Researcher: The target is universal stress protein YxiE isoform X1 from Nematostella vectensis: METLNSVLFPIDGSRHSETAFDWFVEHLYRRGDHVIFVHVHHRLDNVRQLSGHESDEASECNEGDLREILKAAHIKSKPILSKFEAKCTKANIPFKALVKLGAPEKEICRCAAEENVTYVVMGSRGLGVFRRSILGSVSTRVLHKSSVPVMVVPPMDR

The starting design is a 64-residue minibinder: MKYELFPIDQGDHLVLIFRKEGSKKKFVPVLALKRSKKLDPKKPIRFDSFAEVVEHIRELLRRA

Here is the predicted structure of the unmutated complex.
Amino acid sequence: METLNSVLFPIDGSRHSETAFDWFVEHLYRRGDHVIFVHVHHRLDNVRQLSGHESDEASECNEGDLREILKAAHIKSKPILSKFEAKCTKANIPFKALVKLGAPEKEICRCAAEENVTYVVMGSRGLGVFRRSILGSVSTRVLHKSSVPVMVVPPMDR
Amino acid sequence: MKYELFPIDQGDHLVLIFRKEGSKKKFVPVLALKRSKKLDPKKPIRFDSFAEVVEHIRELLRRA
């Protein structure tokens, strides 16, 4: 009997994440595999955007502010995560979802280790600014830091 | 339609690009692996179908 996989799937609100997940389900998923979604909010952006501050003073957050920032992060992640959770529920795919604050590549690799995943699957593009390669900046950084295989699904036709 | 696998050596990592033959702009999935003695494709590999590409990817994931 083959060992079932645990797959970490970093997501954002882009169609690239959705396309990558649909591709994964069609081609790589095996019945009984477990999917772990992770949505990472960049720490600097999170503090400014989630706290409601328009300045860099957000670096002075206390414990109460951090809890509010985490609460706001979960609220912002909910509509993104629910799309993927619905896909899993409909297909009877076991899953869980994580929301993290920090540098995306660091948090993705940390989650992969903590959850003891078999491999990582992600889209090649997110909200990146520069696109001269087939790999986005986050996916490139994850490739270099990851101790497990990383599958990157580009936004092109099959 | 035929596909090909191009391995790119990145030191501690292998980056495997699966590409539809005859098209440099139409990439299929990219698989990056931490280099190990088990995973050392030195030459391009060709496939006659997409199903063969997927099966090869599954095998690499099992071995990694």

How does it sit?

Modeller: Its third strand pairs with a target strand, Val30 and Ala32 making backbone hydrogen bonds to target Val152 and Val150. Its helix lies against target Trp23, His27, Leu28 and Tyr119, and its His13 bonds to the backbone of target Leu143. All structures and binding effects here are computed estimates, untested by experiment.

Researcher: Do valine 54 to asparagine and leucine 61 to tyrosine, in the binder's helix, weaken or strengthen predicted binding?

Modeller: They weaken it greatly, so the start remains the parent. Val54 rests on target His27, and Leu61 on target Tyr119 and Pro149. The edited design has no reliable placement. Added polarity or bulk may disturb this face, but the edits can't be separated.

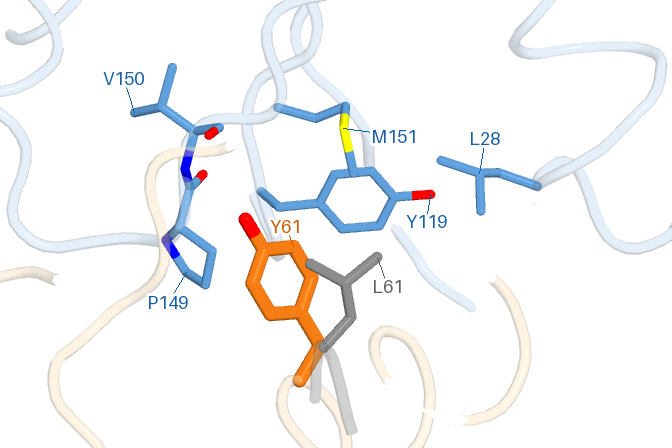
Leucine 61 to tyrosine, overlaid on the parent's pose near target Tyr119 and Pro149, with the old side chain gray, the new orange and target residues blue. Dashes in these pictures mark polar contacts in a single prediction; some don't hold up in repeat predictions, and the text doesn't count them.

Researcher: In which direction does lysine 26 to tyrosine, in a loop, push binding?

Modeller: Nowhere much, by prediction, so the parent stays. Lys26 grazes target Met156, while tyrosine lies against target Gly128 and Phe130. Binder Phe27 loses target Met156, perhaps cancelling any benefit.

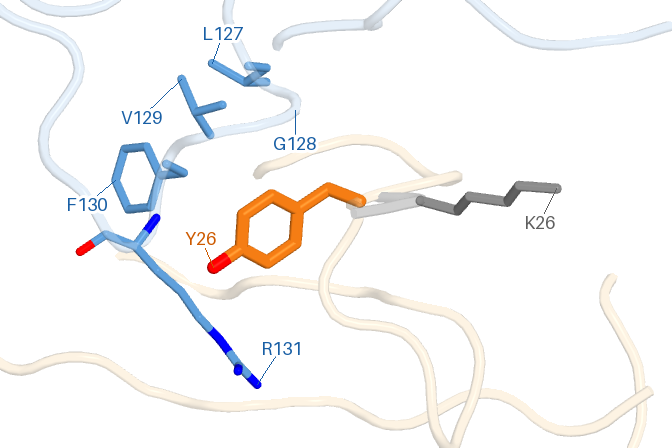
Lysine 26 to tyrosine near target Gly128 and Phe130, with the parent overlaid on the new pose.

Researcher: With proline 29 to alanine, lysine 34 to leucine and arginine 58 to glutamate, would the design lose grip?

Modeller: Yes, its predicted grip loosens, and the edits are dropped. In the parent, Pro29 meets target Trp23, Lys34 brushes target Ser146, and Arg58 bonds to target His27's backbone. The new binding position is uncertain, so contacts can't assign blame.

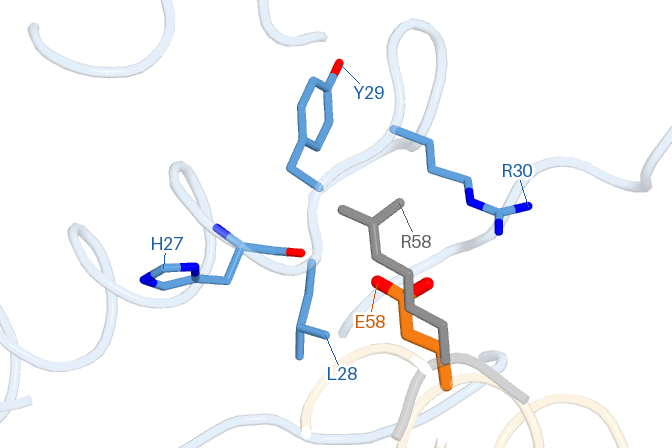
Arginine 58 to glutamate, overlaid on the parent's pose near target His27, Leu28 and Arg30.

Researcher: Assess whether proline 29 to glutamate with arginine 58 to threonine is likely to gain or lose affinity.

Modeller: Likely neither; predicted affinity holds, and the parent stands. The contact with target Trp23 and the bond to target His27 go, but so does a like-charge pairing with target Arg30. Binder Arg62 gains a salt bridge to target Asp33, which may compensate.

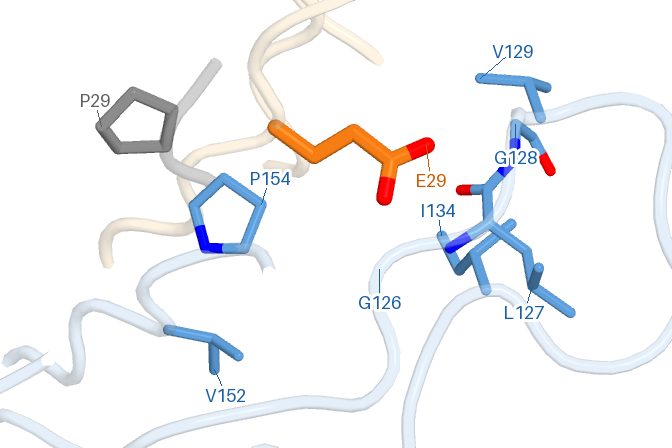
Proline 29 to glutamate near target Ile134, Val152 and Pro154.

Researcher: Do valine 30 to tyrosine and leucine 61 to phenylalanine weaken or strengthen binding?

Modeller: They weaken it in the prediction and aren't kept. Val30 pairs with target Val152, and Leu61 meets target Tyr119 and Pro149. Either ring might crowd its site, though no dependable pose emerges to show it.

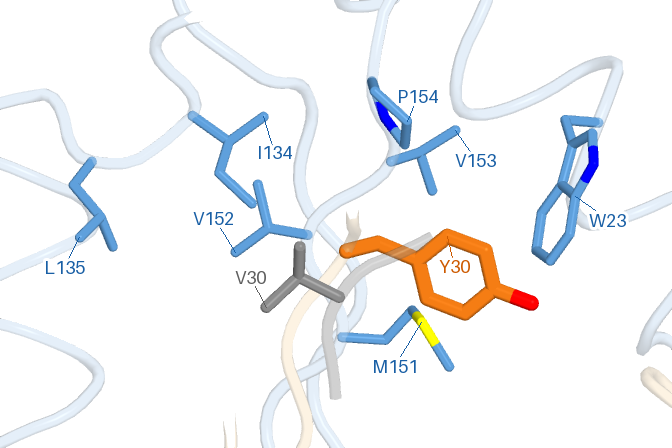
Valine 30 to tyrosine near target Ile134, Leu135 and Val152.

Researcher: Which way does histidine 13 to arginine, on the second strand, push binding?

Modeller: Predicted binding stays put, as does the parent. Histidine bonds to target Leu143's backbone, and the longer arginine also reaches the backbones of target His144 and Ser146. Arginine suits the exposed carbonyls at a helix end, yet the added bonds bring no clear gain.

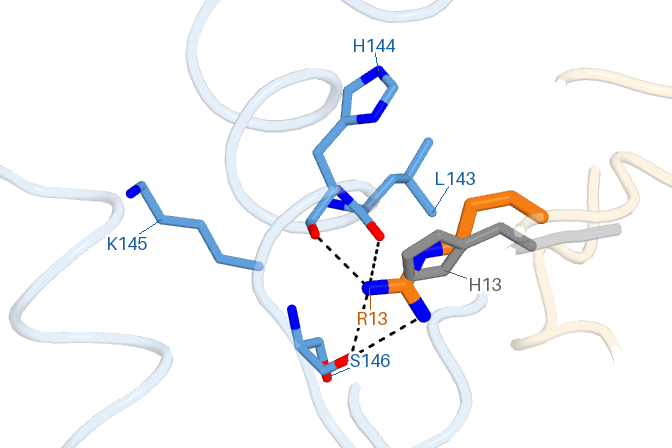
Histidine 13 to arginine near target Leu143, His144 and Ser146.

Researcher: Would proline 29 to leucine with lysine 34 to proline cost the design its grip?

Modeller: No, its predicted grip tightens, and this becomes the parent. Leu29 keeps target Trp23 and adds Met151 and Val153. Where lysine only skimmed target Ser146, Pro34 nestles against target Ser147, Val148 and Pro149. Better nonpolar fit at both ends of the strand is a plausible cause. The binder also shifts, bringing its Gln10 to target His144 and its Phe27 and Val30 to target Leu135.

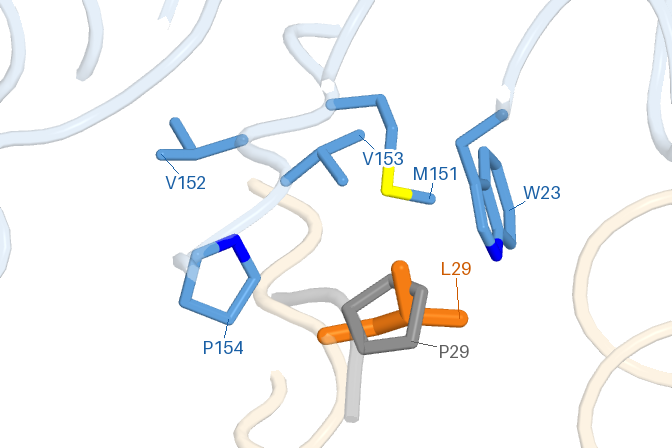
Proline 29 to leucine near target Trp23, Met151 and Val153.

Researcher: Are glutamine 10 to glutamate, histidine 13 to arginine and lysine 20 to arginine likely to gain or lose affinity?

Modeller: Likely to gain, the prediction says, and all are carried forward. Arg13 extends histidine's backbone bonding from target Ser146 to Leu143 and His144. Arg20 forms a salt bridge with target Asp157, where lysine had no stable partner. Glu10 loses glutamine's bond to target His144. Arg13 alone was neutral earlier, so the combination or the shifted pose may matter.

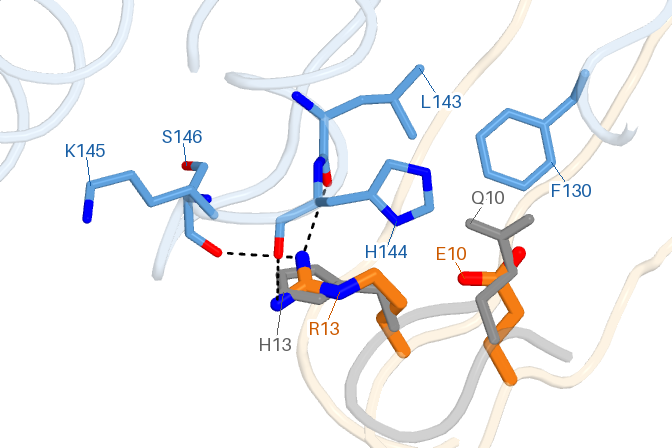
Histidine 13 to arginine and glutamine 10 to glutamate near target Phe130, Leu143, His144 and Ser146.

Researcher: Do valine 28 to alanine and leucine 61 to phenylalanine weaken or strengthen binding?

Modeller: They sharply weaken predicted binding and are discarded. Val28 only brushes target Pro154 and Met156, whereas Leu61 sits among target Leu28, Tyr119 and Pro149. The design can't be placed with certainty. Rings at 61 keep accompanying losses, suggesting limited room, though never as the sole edit.

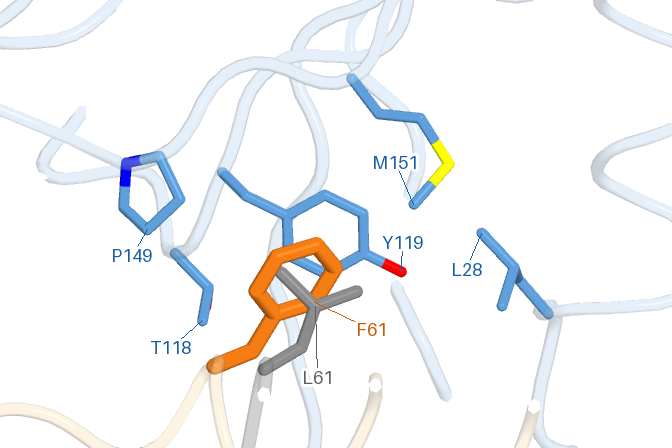
Leucine 61 to phenylalanine near target Leu28, Tyr119 and Pro149.

Researcher: In which direction do phenylalanine 27 to glutamate and valine 28 to serine push binding?

Modeller: Upward, as modelled, making this the parent. Phe27 gives up target Gly128, Val129 and Leu135, and both new loop residues make only glancing contact. Binder Leu29 gains target Pro154. A more polar loop may let the strand settle, but the contacts explain little.

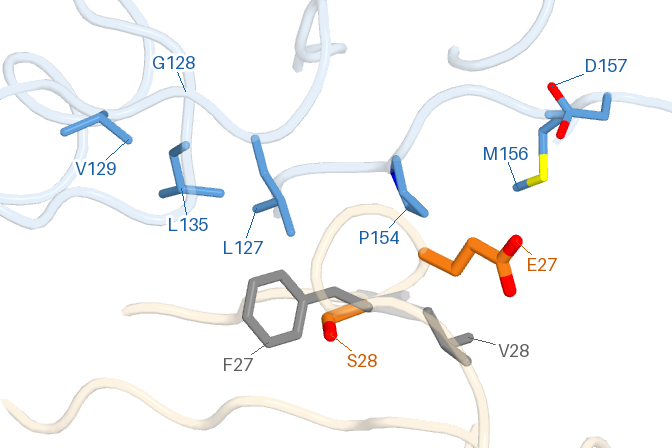
Phenylalanine 27 to glutamate and valine 28 to serine near target Val129, Leu135 and Pro154.

Researcher: With leucine 29 to phenylalanine and valine 30 to leucine, would the design lose grip?

Modeller: Yes, the predicted grip loosens, so the parent stays. Both keep their partners, with Phe29 adding target Met156, and Leu30 adding target Ile134 and Leu143. But binder Glu10 loses a bond it has regained with target His144, and binder Pro34 leaves target Ser147. Bulk here may unseat the strand's far end.

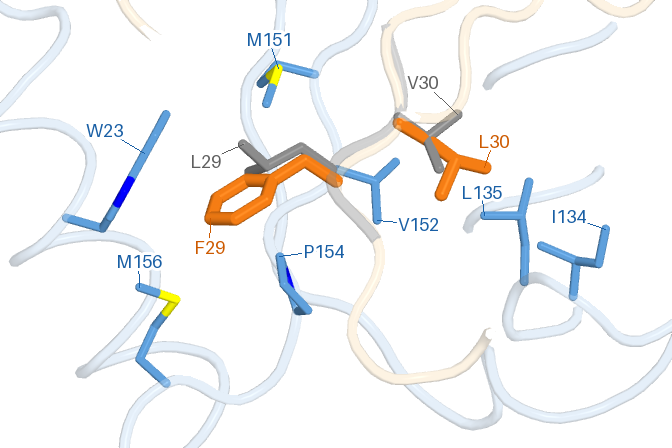
Leucine 29 to phenylalanine and valine 30 to leucine near target Trp23, Ile134, Leu135 and Met156.

Researcher: Assess arginine 13 to glycine with proline 34 to valine for affinity.

Modeller: It is predicted to lose a great deal and is set aside. Glycine has no side chain to replace arginine's bonds, and valine doesn't hold proline's place against target Ser147 to Pro149. The binder shifts, and its Leu29 loses target Met151 and Val153. One or both positions probably anchor the pose.

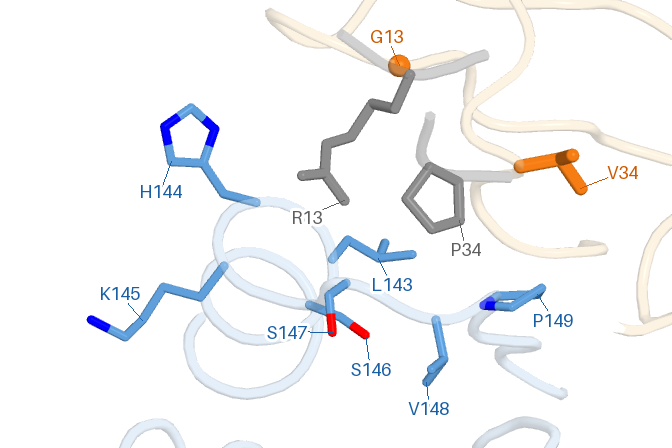
Arginine 13 to glycine and proline 34 to valine near the target stretch from Leu143 to Pro149.

Researcher: Do lysine 25 to leucine and valine 54 to tyrosine weaken or strengthen binding?

Modeller: They weaken it severely in the model and aren't kept. Leu25 touches target Ile134 just as lysine does. Tyr54 keeps target His27 and hydrogen-bonds to Trp23, but binder Phe50 loses both those residues. The ring seems to displace its helix neighbour, although the leucine could contribute.

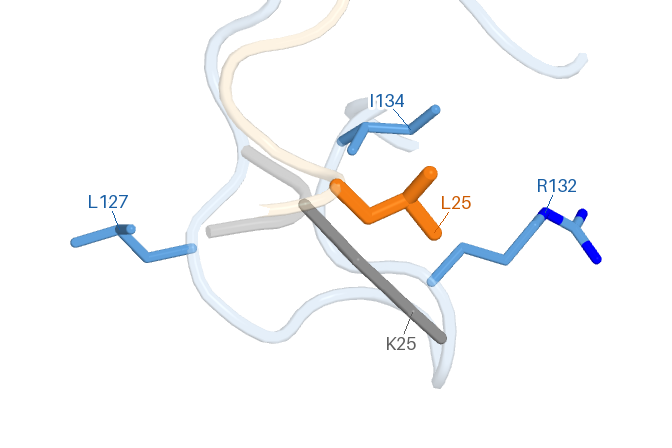
Lysine 25 to leucine near target Leu127, Arg132 and Ile134.

Researcher: Which way do lysine 26 to glutamate and phenylalanine 50 to methionine push binding?

Modeller: Upward, by prediction, and both join the parent. Glu26 meets target Gly126, where lysine skimmed target Pro154 and Pro155. Met50 keeps target Trp23 but releases His27. Binder Val54, Arg58 and Ala64 gain target Trp23, Leu28 and Pro149 respectively. Flexible methionine may seat the helix better, but neither edit is isolated.

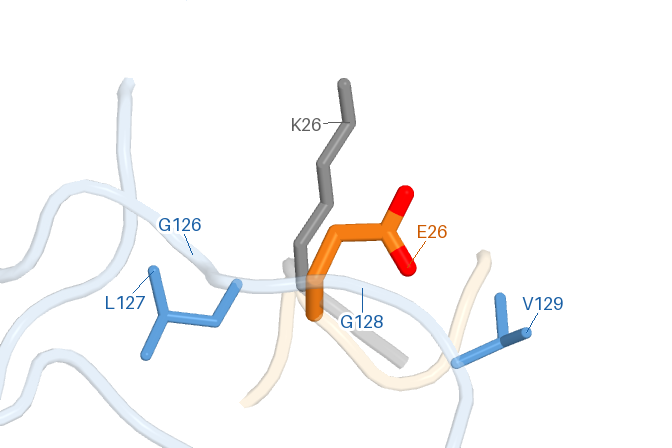
Lysine 26 to glutamate near target Gly126 and Leu127.

Researcher: Would serine 23 to alanine with alanine 32 to serine cost it grip?

Modeller: No, its predicted grip stays about the same, and the parent is unchanged. Binder position 23 has no lasting target contact either way. Ser32 keeps alanine's contacts and adds a bond to target Leu143's backbone, perhaps only repaying the cost of taking its hydroxyl from water.

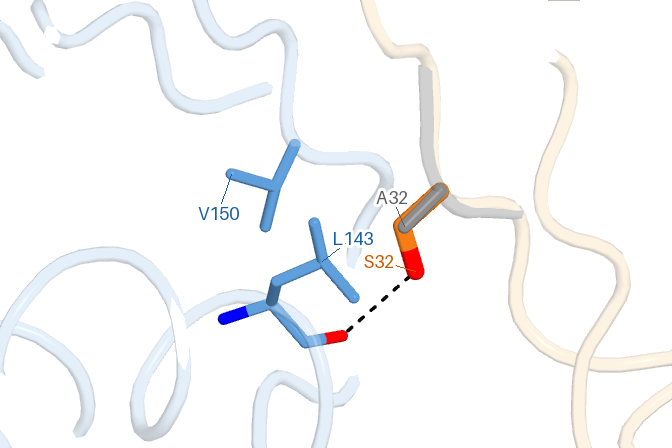
Alanine 32 to serine near target Leu143 and Val150.

Researcher: Is histidine 56 to glutamate, in the helix, likely to gain or lose affinity?

Modeller: Likely to gain, as computed, and it is carried forward. Neither side chain steadily touches the target, but neighbouring Ile57 gains target Leu28. Glutamate may stabilise the helix, though the contacts don't establish that.

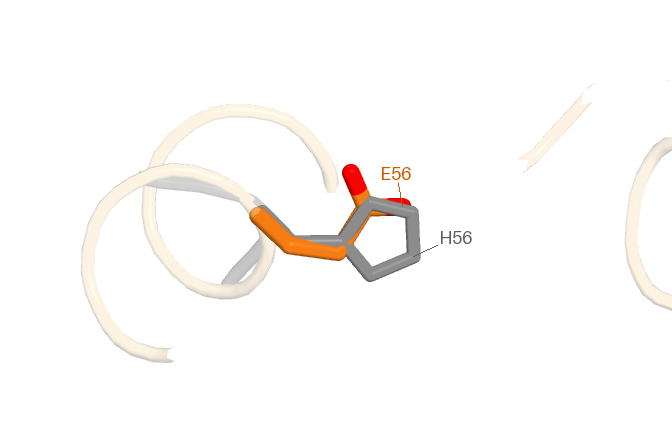
Histidine 56 to glutamate, with no target residue close enough to draw.

Researcher: Do alanine 32 to leucine and leucine 33 to tyrosine weaken or strengthen binding?

Modeller: They weaken predicted binding and are dropped. Leu32 stays paired with target Val150 but loses Leu143, and Tyr33 loses leucine's contact with target Pro149. The binder shifts and its Arg13 loses its backbone bonds, suggesting too much bulk for this stretch.

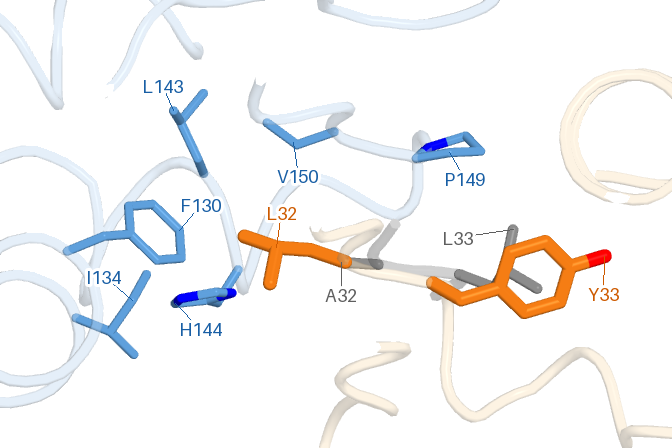
Alanine 32 to leucine and leucine 33 to tyrosine near target Leu143, Pro149 and Val150.

Researcher: In which direction do valine 15 to isoleucine and alanine 32 to serine push binding?

Modeller: Nowhere; predicted binding is steady, so the parent stands. Ile15, on the second strand, presses against target Leu143, which valine only grazes, and Ser32 again bonds to that residue's backbone. The extra contact brings no evident benefit.

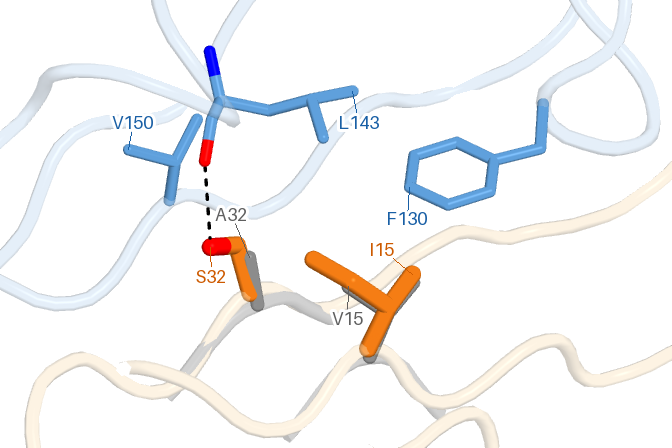
Alanine 32 to serine and valine 15 to isoleucine near target Phe130, Leu143 and Val150.

Researcher: Which design is best overall?

Modeller: The parent that gained Glu56, with a confidently modelled interface and far better predicted binding than the start: MKYELFPIDEGDRLVLIFRREGSKKEESLVLALPRSKKLDPKKPIRFDSMAEVVEEIRELLRRA

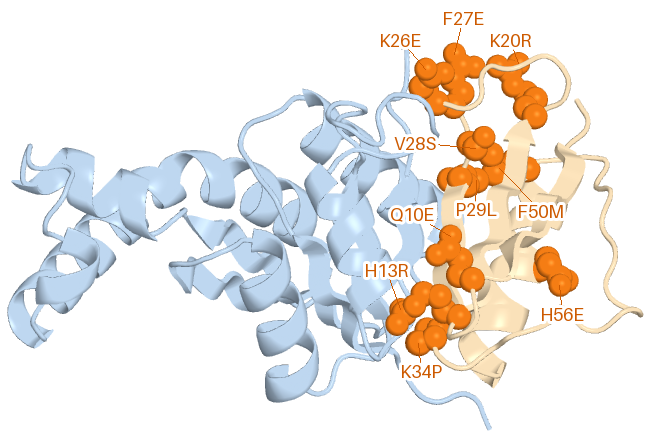
The final complex, with the target pale blue, the binder pale orange and side chains that differ from the start as orange spheres.

Researcher: What does this target want from a binder?

Modeller: The predictions favor a strand paired with target Val150 and Val152, using valine at binder position 30 and small alanine or serine at 32. Around these, they favor Leu29 against target Trp23, Met151 and Val153, Leu31 on target Met151, and Leu33 and Pro34 by target Pro149. Arg13 suits the target backbone around Leu143, with Glu10 beside target His144. On the helix, they favor aliphatic Val54, Ile57 and Leu61 across target Trp23, His27, Leu28 and Tyr119. Glu56 helps, apparently indirectly, and a polar loop at binder 26 to 28 and Met50 accompany gains.

The predictions disfavor rings at binder 54 and 61, extra bulk at 29, 30, 32 and 33, and giving up Arg13 and Pro34 together, though all these warnings rest on combined edits. Added contacts seem to be of little use when they unseat existing ones.